The target is the PfpI endopeptidase domain of DJ-1 protein homolog F from Arabidopsis thaliana.

Target sequence: TSLLFLIGDCVEDYSINVPFKAFQALGCKVDAVTPTKKRGEKCATIVHDLEDGRQLPTEKFGHNFYVTVAWDDVSVDDYDCIVVPGGRSPELLVMNPKAVELVRKFVEKGKFVAAIGMGNWLLAATGALKKKRCASSYGTKVAVKVAGGEIVESERCVTDDKLVTAASTSDLPAFLYALSTALG

Starting minibinder sequence: GEVLEELEEIEEEIEELESVEEAEALIDKLERVLEKTSYSPEVKRFIGRDLRRMIRRAVAKLPDEERKDFMVLIVRAFVRAAREVAAEDEENN

This is the structural model for those sequences.
């Protein structure tokens, strides 16, 4: 089983590091790619913490993450799943036609597509959520609805056929469970 | 005596992890605390069963000095997620 993580600067630290390293530990081939950087180049990561009394999380730099494969070396046929982590990177990736088209190719080829947190914003922009049941974070609900997705409010993580979505990093355990089960 | 206080105690112990056995002990504590939360039974079973397996497999492949960093990352991520769930449970209480 092989997974491709689509990332950029300011990707959410736990959303990229945890699933990447967990699936790698489980014996999966795992790669991380961004349109604008070469293998070995760094993406800054951010950590979001929701402290008592706050409506929105604080943001500070995390552990960073390194691109493992060059963009031009990526083939959709080499992977079973594309994963879009959260944070601020989806804001940048959604504006990049190459990133949007890569996600669309995974959908067209019948591959698994997964996102957590703000990664769902990118999925919404690609059309992947149309007529799909999905989870959504506070910050992505409008985009998911506009894209034609059906938000399941009662579930922290939703699997609809080959689409796996989770609302936030609080749902990382459910996200890992759902992905490991789906890719099984 | 609240779930959040118990999770804070577990979080303080994370930085002192040195072995798989210590990580499994923290997962045991986490499982007991999670019974008081709104996590689904499936997620609770995943944490108690599959997280241990993941840690053991990763540690078998890693050099000694990287084992601690991996265990800390994974356990901390799960504790942080549980704290958010517990905080939401208290707001709905």
């Amino acid at each position: 089983t092989s997974l491709l993580f689509l990332i950029g600067d300011c990707v959410e630290d736990y959303s990229i590091n945890v699933p990447f390293k967990a699936f790698q530990a489980l014996g999966c081939k795992v790669d991380a790619v961004t349109p604008t950087k070469k293998r070995g180049e760094k993406c800054a990561t951010i950590v979001h913490d929701l402290e008592d009394g706050r409506q929105l999380p604080t943001e500070k730099f995390g552990h960073n993450f390194y691109v493992t494969v060059a963009w031009d070396d990526v083939s959709v046929d080499d992977y079973d799943c594309i994963v879009v982590p959260g944070g601020r990177s989806p804001e940048l990736l959604v504006m990049n036609p190459k990133a949007v088209e890569l996600v669309r190719k995974f959908v067209e080829k019948g591959k698994f597509v997964a996102a957590i947190g703000m990664g769902n914003w990118l999925l919404a922009a690609t059309g992947a959520l149309k007529k799909k049941r999905c989870a959504s974070s506070y910050g992505t609900k409008v985009a998911v609805k506009v894209a034609g997705g059906e938000i399941v409010e009662s579930e922290r993580c939703v699997t609809d056929d080959k689409l796996v979505t989770a609302a936030s990093t609080s749902d990382l355990p459910a996200f890992l469970y759902a992905l490991s089960t789906a890719l099984g | 005596g609240e779930v959040l206080e118990e999770l804070e105690e577990i979080e303080e112990e994370i930085e002192e992890l040195e072995s798989v056995e210590e990580a499994e002990a923290l997962i045991d504590k986490l499982e007991r605390v999670l019974e008081k939360t709104s996590y689904s039974p499936e997620v609770k079973r995943f944490i108690g069963r599959d997280l241990r397996r993941m840690i053991r497999r990763a540690v078998a492949k890693l050099p000694d000095e990287e084992r601690k960093d991996f265990m800390v990352l994974i356990v901390r991520a799960f504790v942080r997620a549980a704290r958010e769930v517990a905080a939401e449970d208290e707001e709905n209480n």

Every structure and binding change described here is a computational prediction, unconfirmed by measurement.

Q: What happens when the binder takes D to E at both positions 69 and 89?

A: The pair is predicted to be neutral, so the starting design stays. Neither aspartate, both in helix 4, makes a lasting contact. The longer E69 reaches target H63, and binder I74 settles against target V18, while E89 remains free. Extra contacts alone need not improve a design.

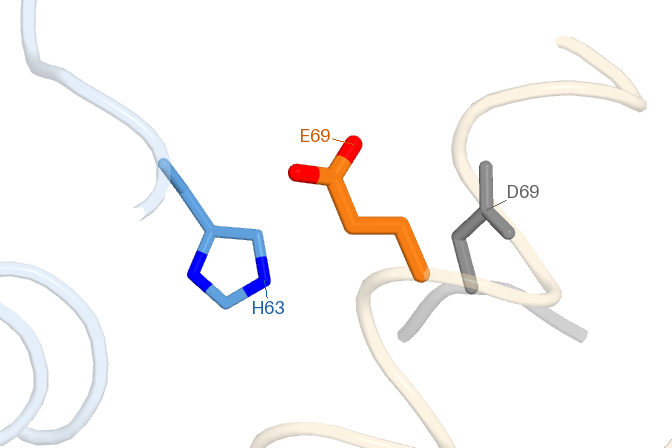
D to E at position 69 beside target H63, with the old side chain gray, the new one orange and target residues blue. The close-ups each come from a single predicted structure, whose polar contacts are dashed; a bond that most other predictions lack is treated as absent in the text.

Q: How does V to W at position 85 fare?

A: This mutant is predicted to bind worse and is set aside. The helix 4 valine only grazes target S170, and the tryptophan cannot be placed reliably. Its bulky ring may fit poorly here, though the uncertain structure leaves that open.

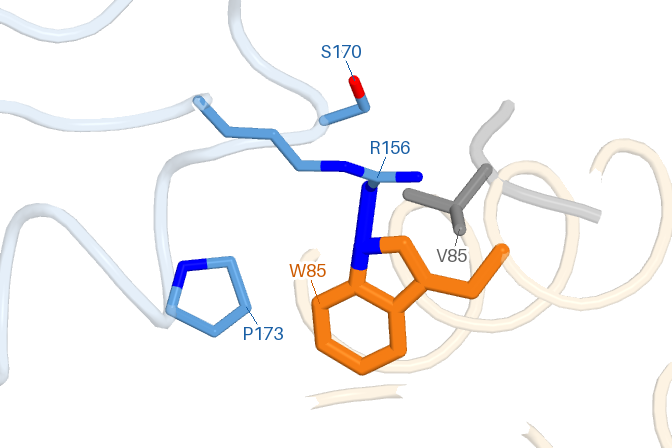
V to W at position 85, with target R156, S170 and P173.

Q: What about V to R at position 85?

A: Arginine is computed to be favorable, and this mutant becomes the best design so far. Where valine hardly reached target S170, R85 forms a salt bridge with target D171. It also lies near the positive target R156, but the attraction appears to outweigh that repulsion.

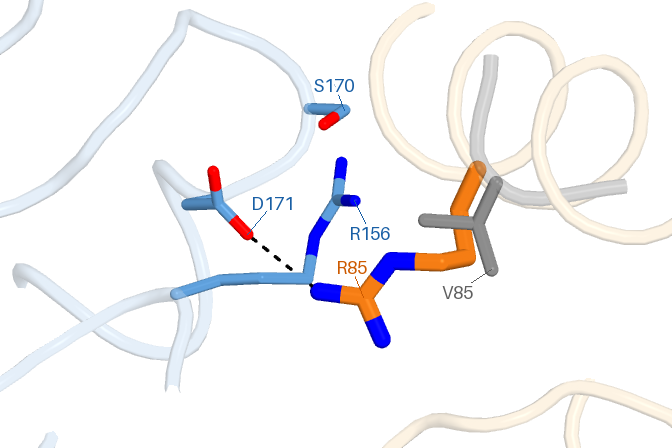
V to R at position 85, with target R156, S170 and D171.

Q: What follows from R to Y at position 53 together with K to Q at position 61?

A: These helix 3 substitutions are expected to hurt, and neither is kept. Y53 rests against target L26, which arginine only brushed. Q61 retains lysine's faint contact with target Q24 and G27 and also skims A25, while binder F70 gains target A22. The contacts do not explain the decline or show which substitution causes it.

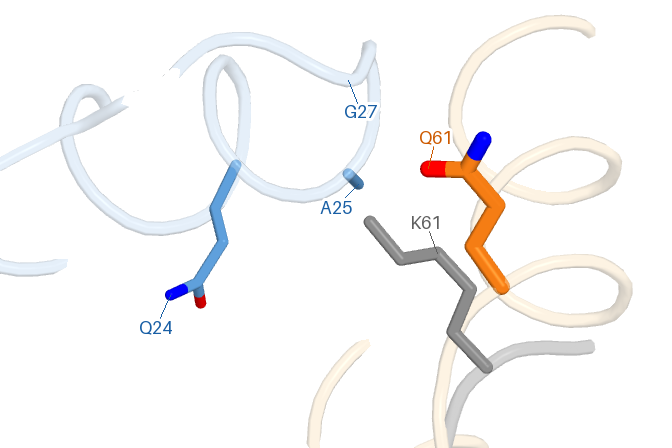
K to Q at position 61, with target Q24, A25 and G27.

Q: How does the binder respond to E to K at position 84 plus A to R at position 87?

A: It is predicted to bind more tightly, and both helix 4 substitutions are carried forward. Like the glutamate, K84 hydrogen bonds to target T169 and lies against S170, but it trades a hydrogen bond to the target backbone at S170 for one at H48. Position 87 has no stable contact before or after. More positive charge may suit a region containing target D49 and D171, although neither substitution can be credited alone.

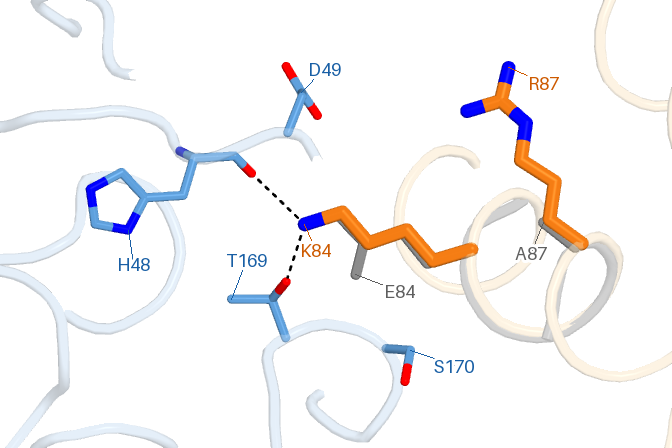
E to K at position 84 and A to R at position 87, with target H48, D49, T169 and S170.

Q: What does V to E at position 43 do?

A: It is predicted to be strongly deleterious, so valine stays. From helix 3, V43 nestles against target P173 and A174, whereas glutamate scarcely reaches A174. Binder Y39 also loses its hydrogen bond to the backbone of target S170. A charged group, which favors water, probably suits this nonpolar patch poorly.

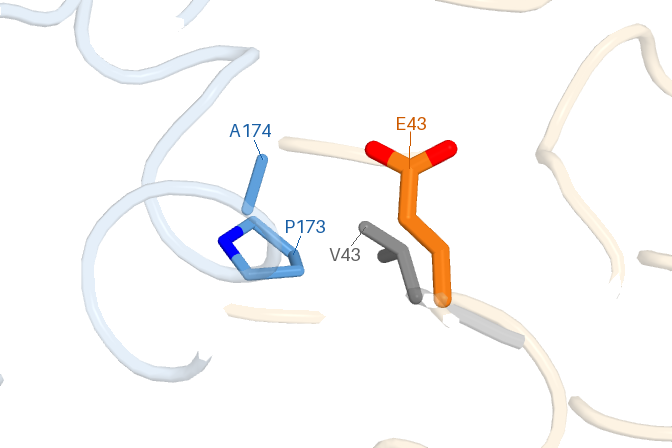
V to E at position 43, with target P173 and A174.

Q: What is the effect of K to S at position 84?

A: Predicted binding is about the same, and lysine is retained. Serine still touches target S170 but gives up the hydrogen bonds to H48 and T169. Meanwhile, binder R83 forms a salt bridge with target D49, and binder R87 pairs with target D52 and hydrogen bonds to the L50 backbone. These neighbors may make up the loss.

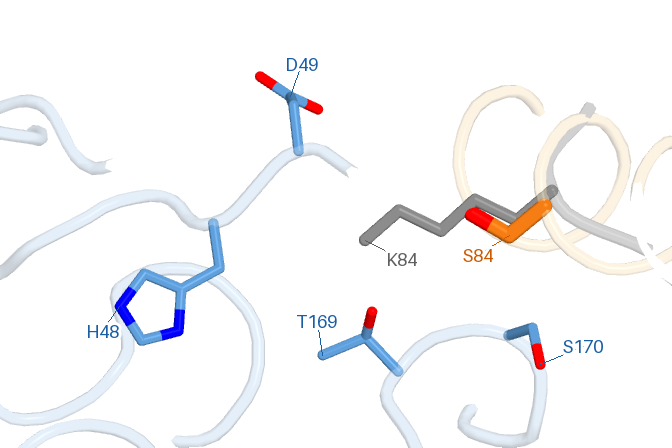
K to S at position 84, with target H48, D49, T169 and S170.

Q: How does F to Y at position 78 turn out?

A: The mutant is predicted to bind more weakly and is dropped. Either ring reaches from helix 4 to target P173 and L176, but with tyrosine, binder E42 loses target Y177 and binder V43 loses target P173. The added hydroxyl may be hard to accommodate in this nonpolar spot, disturbing helix 3.

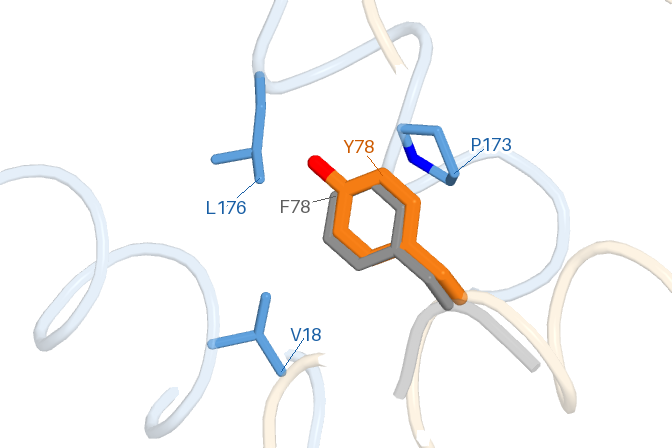
F to Y at position 78, with target V18, P173 and L176.

Q: What if V to E at position 43 is combined with R to V at position 85?

A: The combination is computed to be unfavorable and is not adopted. E43 leaves target P173 and A174 for a salt bridge with R156. V85 also touches target R156 but cannot replace arginine's bridge to D171. Among other shifts, binder I47 loses target P173, and binder Y39 loses its bond to target S170. The new salt bridge apparently does not repay these losses.

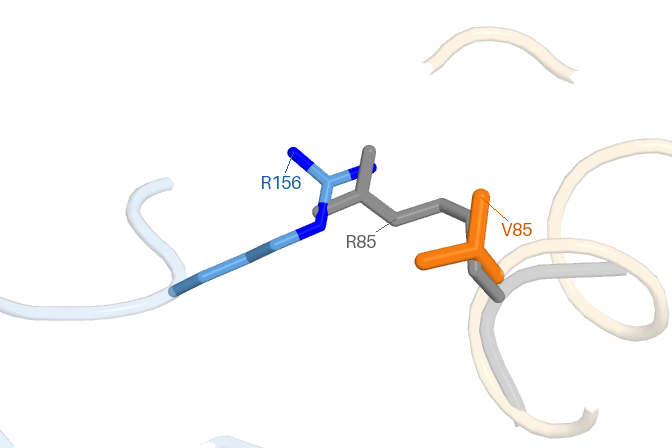
R to V at position 85 near target R156, with the old binder overlaid on the new pose.

Q: What comes of I to M at position 74?

A: Methionine is expected to help slightly, making this the best design so far. The helix 4 isoleucine only skims target V18, while methionine lies against both V18 and A22. Its longer, flexible side chain may reach this nonpolar surface more easily.

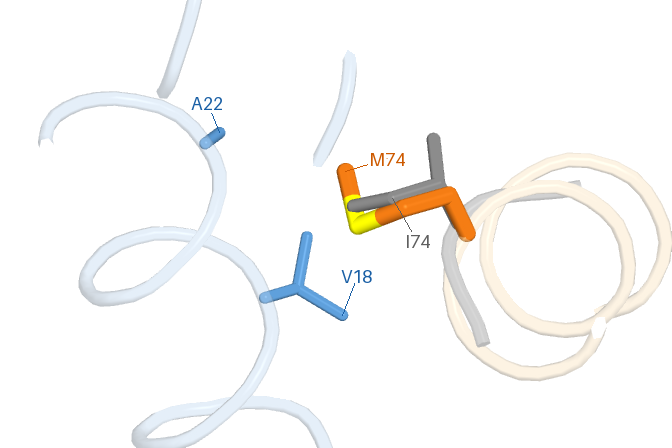
I to M at position 74, with target V18 and A22.

Q: How do R to L at position 53 and A to D at position 77 fare together?

A: This mutant is predicted to bind far worse and is discarded. Position 53 still just brushes target L26. In helix 4, D77 keeps alanine's contact with target Y14 and adds V18, but binder L73 shifts from target Y14 and N17 toward K21, which binder F70 loses. Placing a charge against nonpolar side chains is the likelier cause, though it is not tested alone.

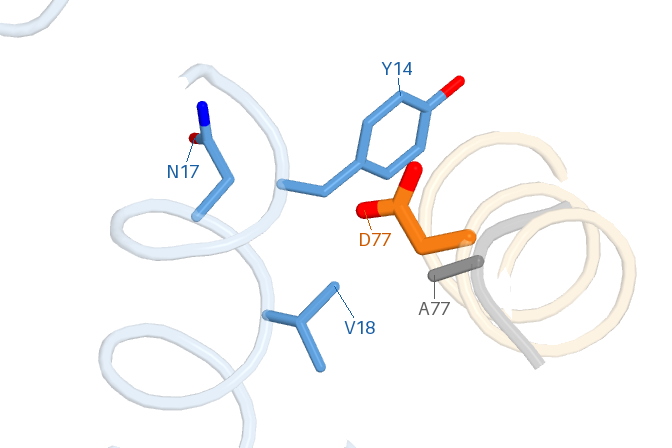
A to D at position 77, with target Y14, N17 and V18.

Q: With binder M74 in place, what does V to E at position 43 do?

A: It is computed to be slightly unfavorable, and valine again stays. Glutamate holds on to target P173 and A174 but loses Y177 and sits near the like-charged D171. Binder F78 also loses target L176, and binder A81 loses target P173. The penalty is milder than before, but still suggests that this patch prefers a nonpolar residue.

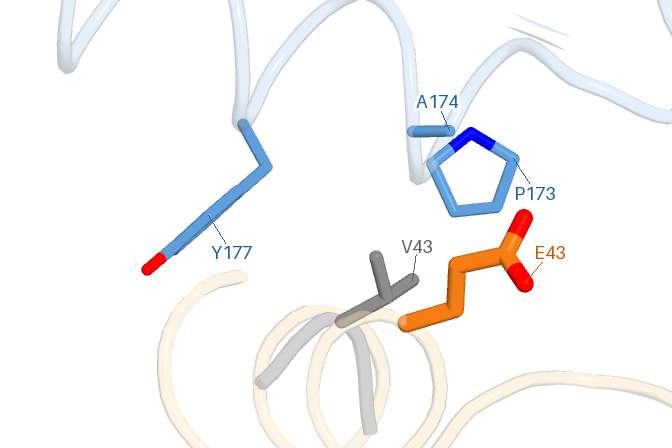
V to E at position 43, with target P173, A174 and Y177.

Q: What happens with R to V at position 53?

A: The substitution is predicted to be neutral and is not kept. Arginine's glancing contact with target L26 disappears, as does the hydrogen bond from binder R57 to that residue's backbone, while a few contacts form elsewhere. R53 seems to contribute little.

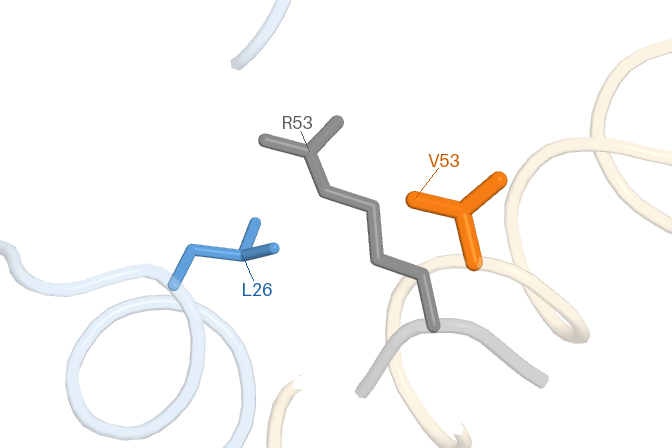
R to V at position 53, with target L26.

Q: What about V to I at position 75?

A: Little change in binding is expected, so the best design so far stands. Neither side chain at this helix 4 position steadily engages the target, and the contacts gained and lost elsewhere appear to balance out.

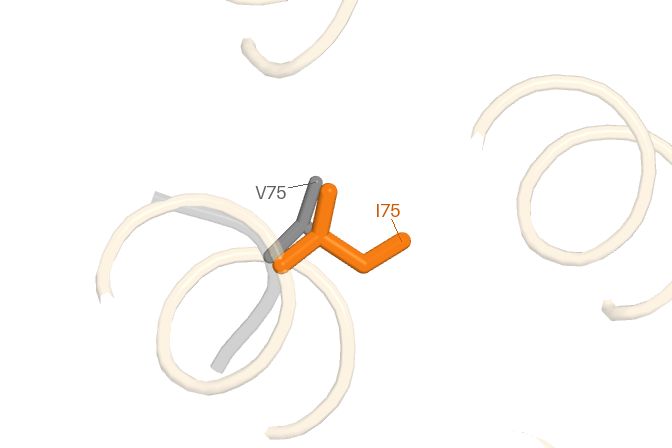
V to I at position 75, with no target residue close enough to draw.

Q: How does the binder respond to Y to I at position 39?

A: It is predicted to bind much more weakly, and tyrosine is retained. This loop residue hydrogen bonds to the backbone of target S170, whereas isoleucine makes no lasting contact. Binder E88 also loses its salt bridge with target R156. Isoleucine lacks both the reach and the hydroxyl of tyrosine, which may anchor this end of the interface.

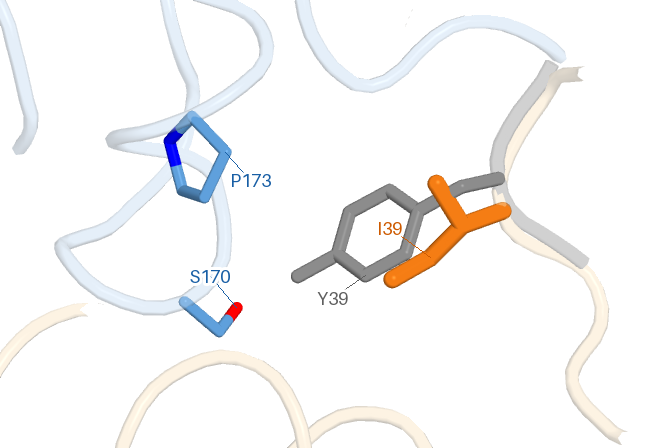
Y to I at position 39, with target S170 and P173.

Q: What is the effect of M to V at position 74?

A: The mutant is predicted to bind about as well, and methionine stays. Valine loses the contacts with target V18 and A22, while binder K84 and R87 gain hydrogen bonds to the target backbone at H48 and L50, respectively. These may compensate, or methionine's contacts may simply be worth little.

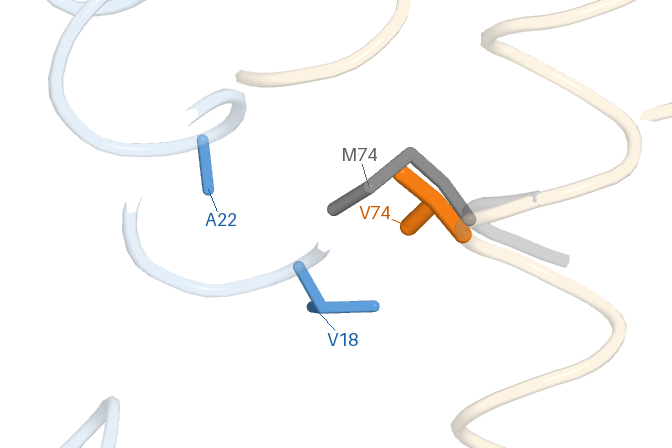
M to V at position 74, with target V18 and A22.

Q: How does R to V at position 57 turn out?

A: It is computed to be neutral and is not carried forward. The helix 3 arginine leans on target L26 and hydrogen bonds to its backbone, while valine merely grazes A25. New hydrogen bonds from binder K84 and E88 to target H48 and S170 may offset the loss.

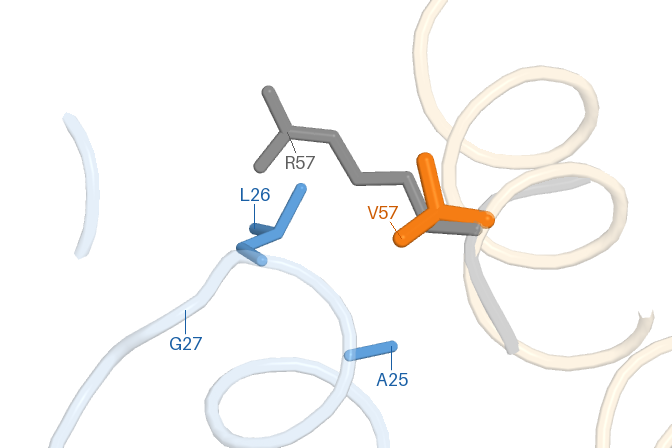
R to V at position 57, with target A25, L26 and G27.

The best design overall carries I to M at position 74, E to K at position 84, V to R at position 85 and A to R at position 87. It is predicted to bind far better than the starting design, with moderate confidence in the modelled interface.

Final sequence: GEVLEELEEIEEEIEELESVEEAEALIDKLERVLEKTSYSPEVKRFIGRDLRRMIRRAVAKLPDEERKDFMVLMVRAFVRAARKRAREDEENN

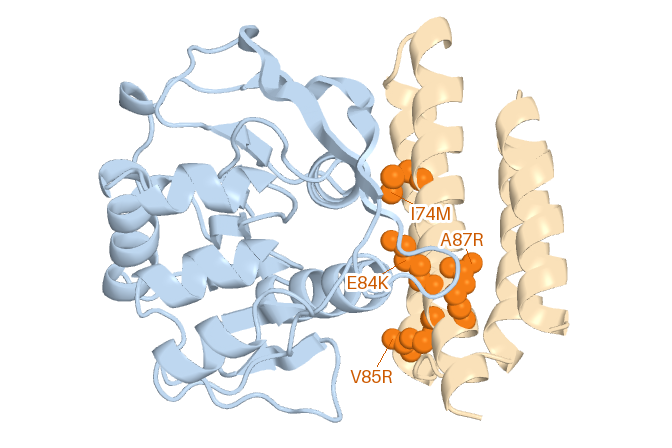
The whole final complex, with the target pale blue, the binder pale orange and side chains that differ from the start as orange spheres.

Against this target, the predictions favor a nonpolar face on binder helices 3 and 4. Binder V43, F46, I47, F78 and A81 cover the target patch formed by P173, A174, L176 and Y177. Binder M54, F70, L73, M74 and A77 meet the target's helical surface from Y14 to L26, with methionine at 74 slightly ahead of isoleucine and about level with valine.

Around that face, they favor polar partners: binder Y39 for the backbone of target S170, and binder R85 for target D171. Binder R80 and E88 add modelled salt bridges to target D49 and R156. K84 and R87 are predicted to be beneficial as a pair, although serine also serves at 84, and binder positions 53, 57 and 75 tolerate the single substitutions tried.

The predictions argue against glutamate at binder position 43, isoleucine at 39, tyrosine at 78, tryptophan at 85 and probably aspartate at 77.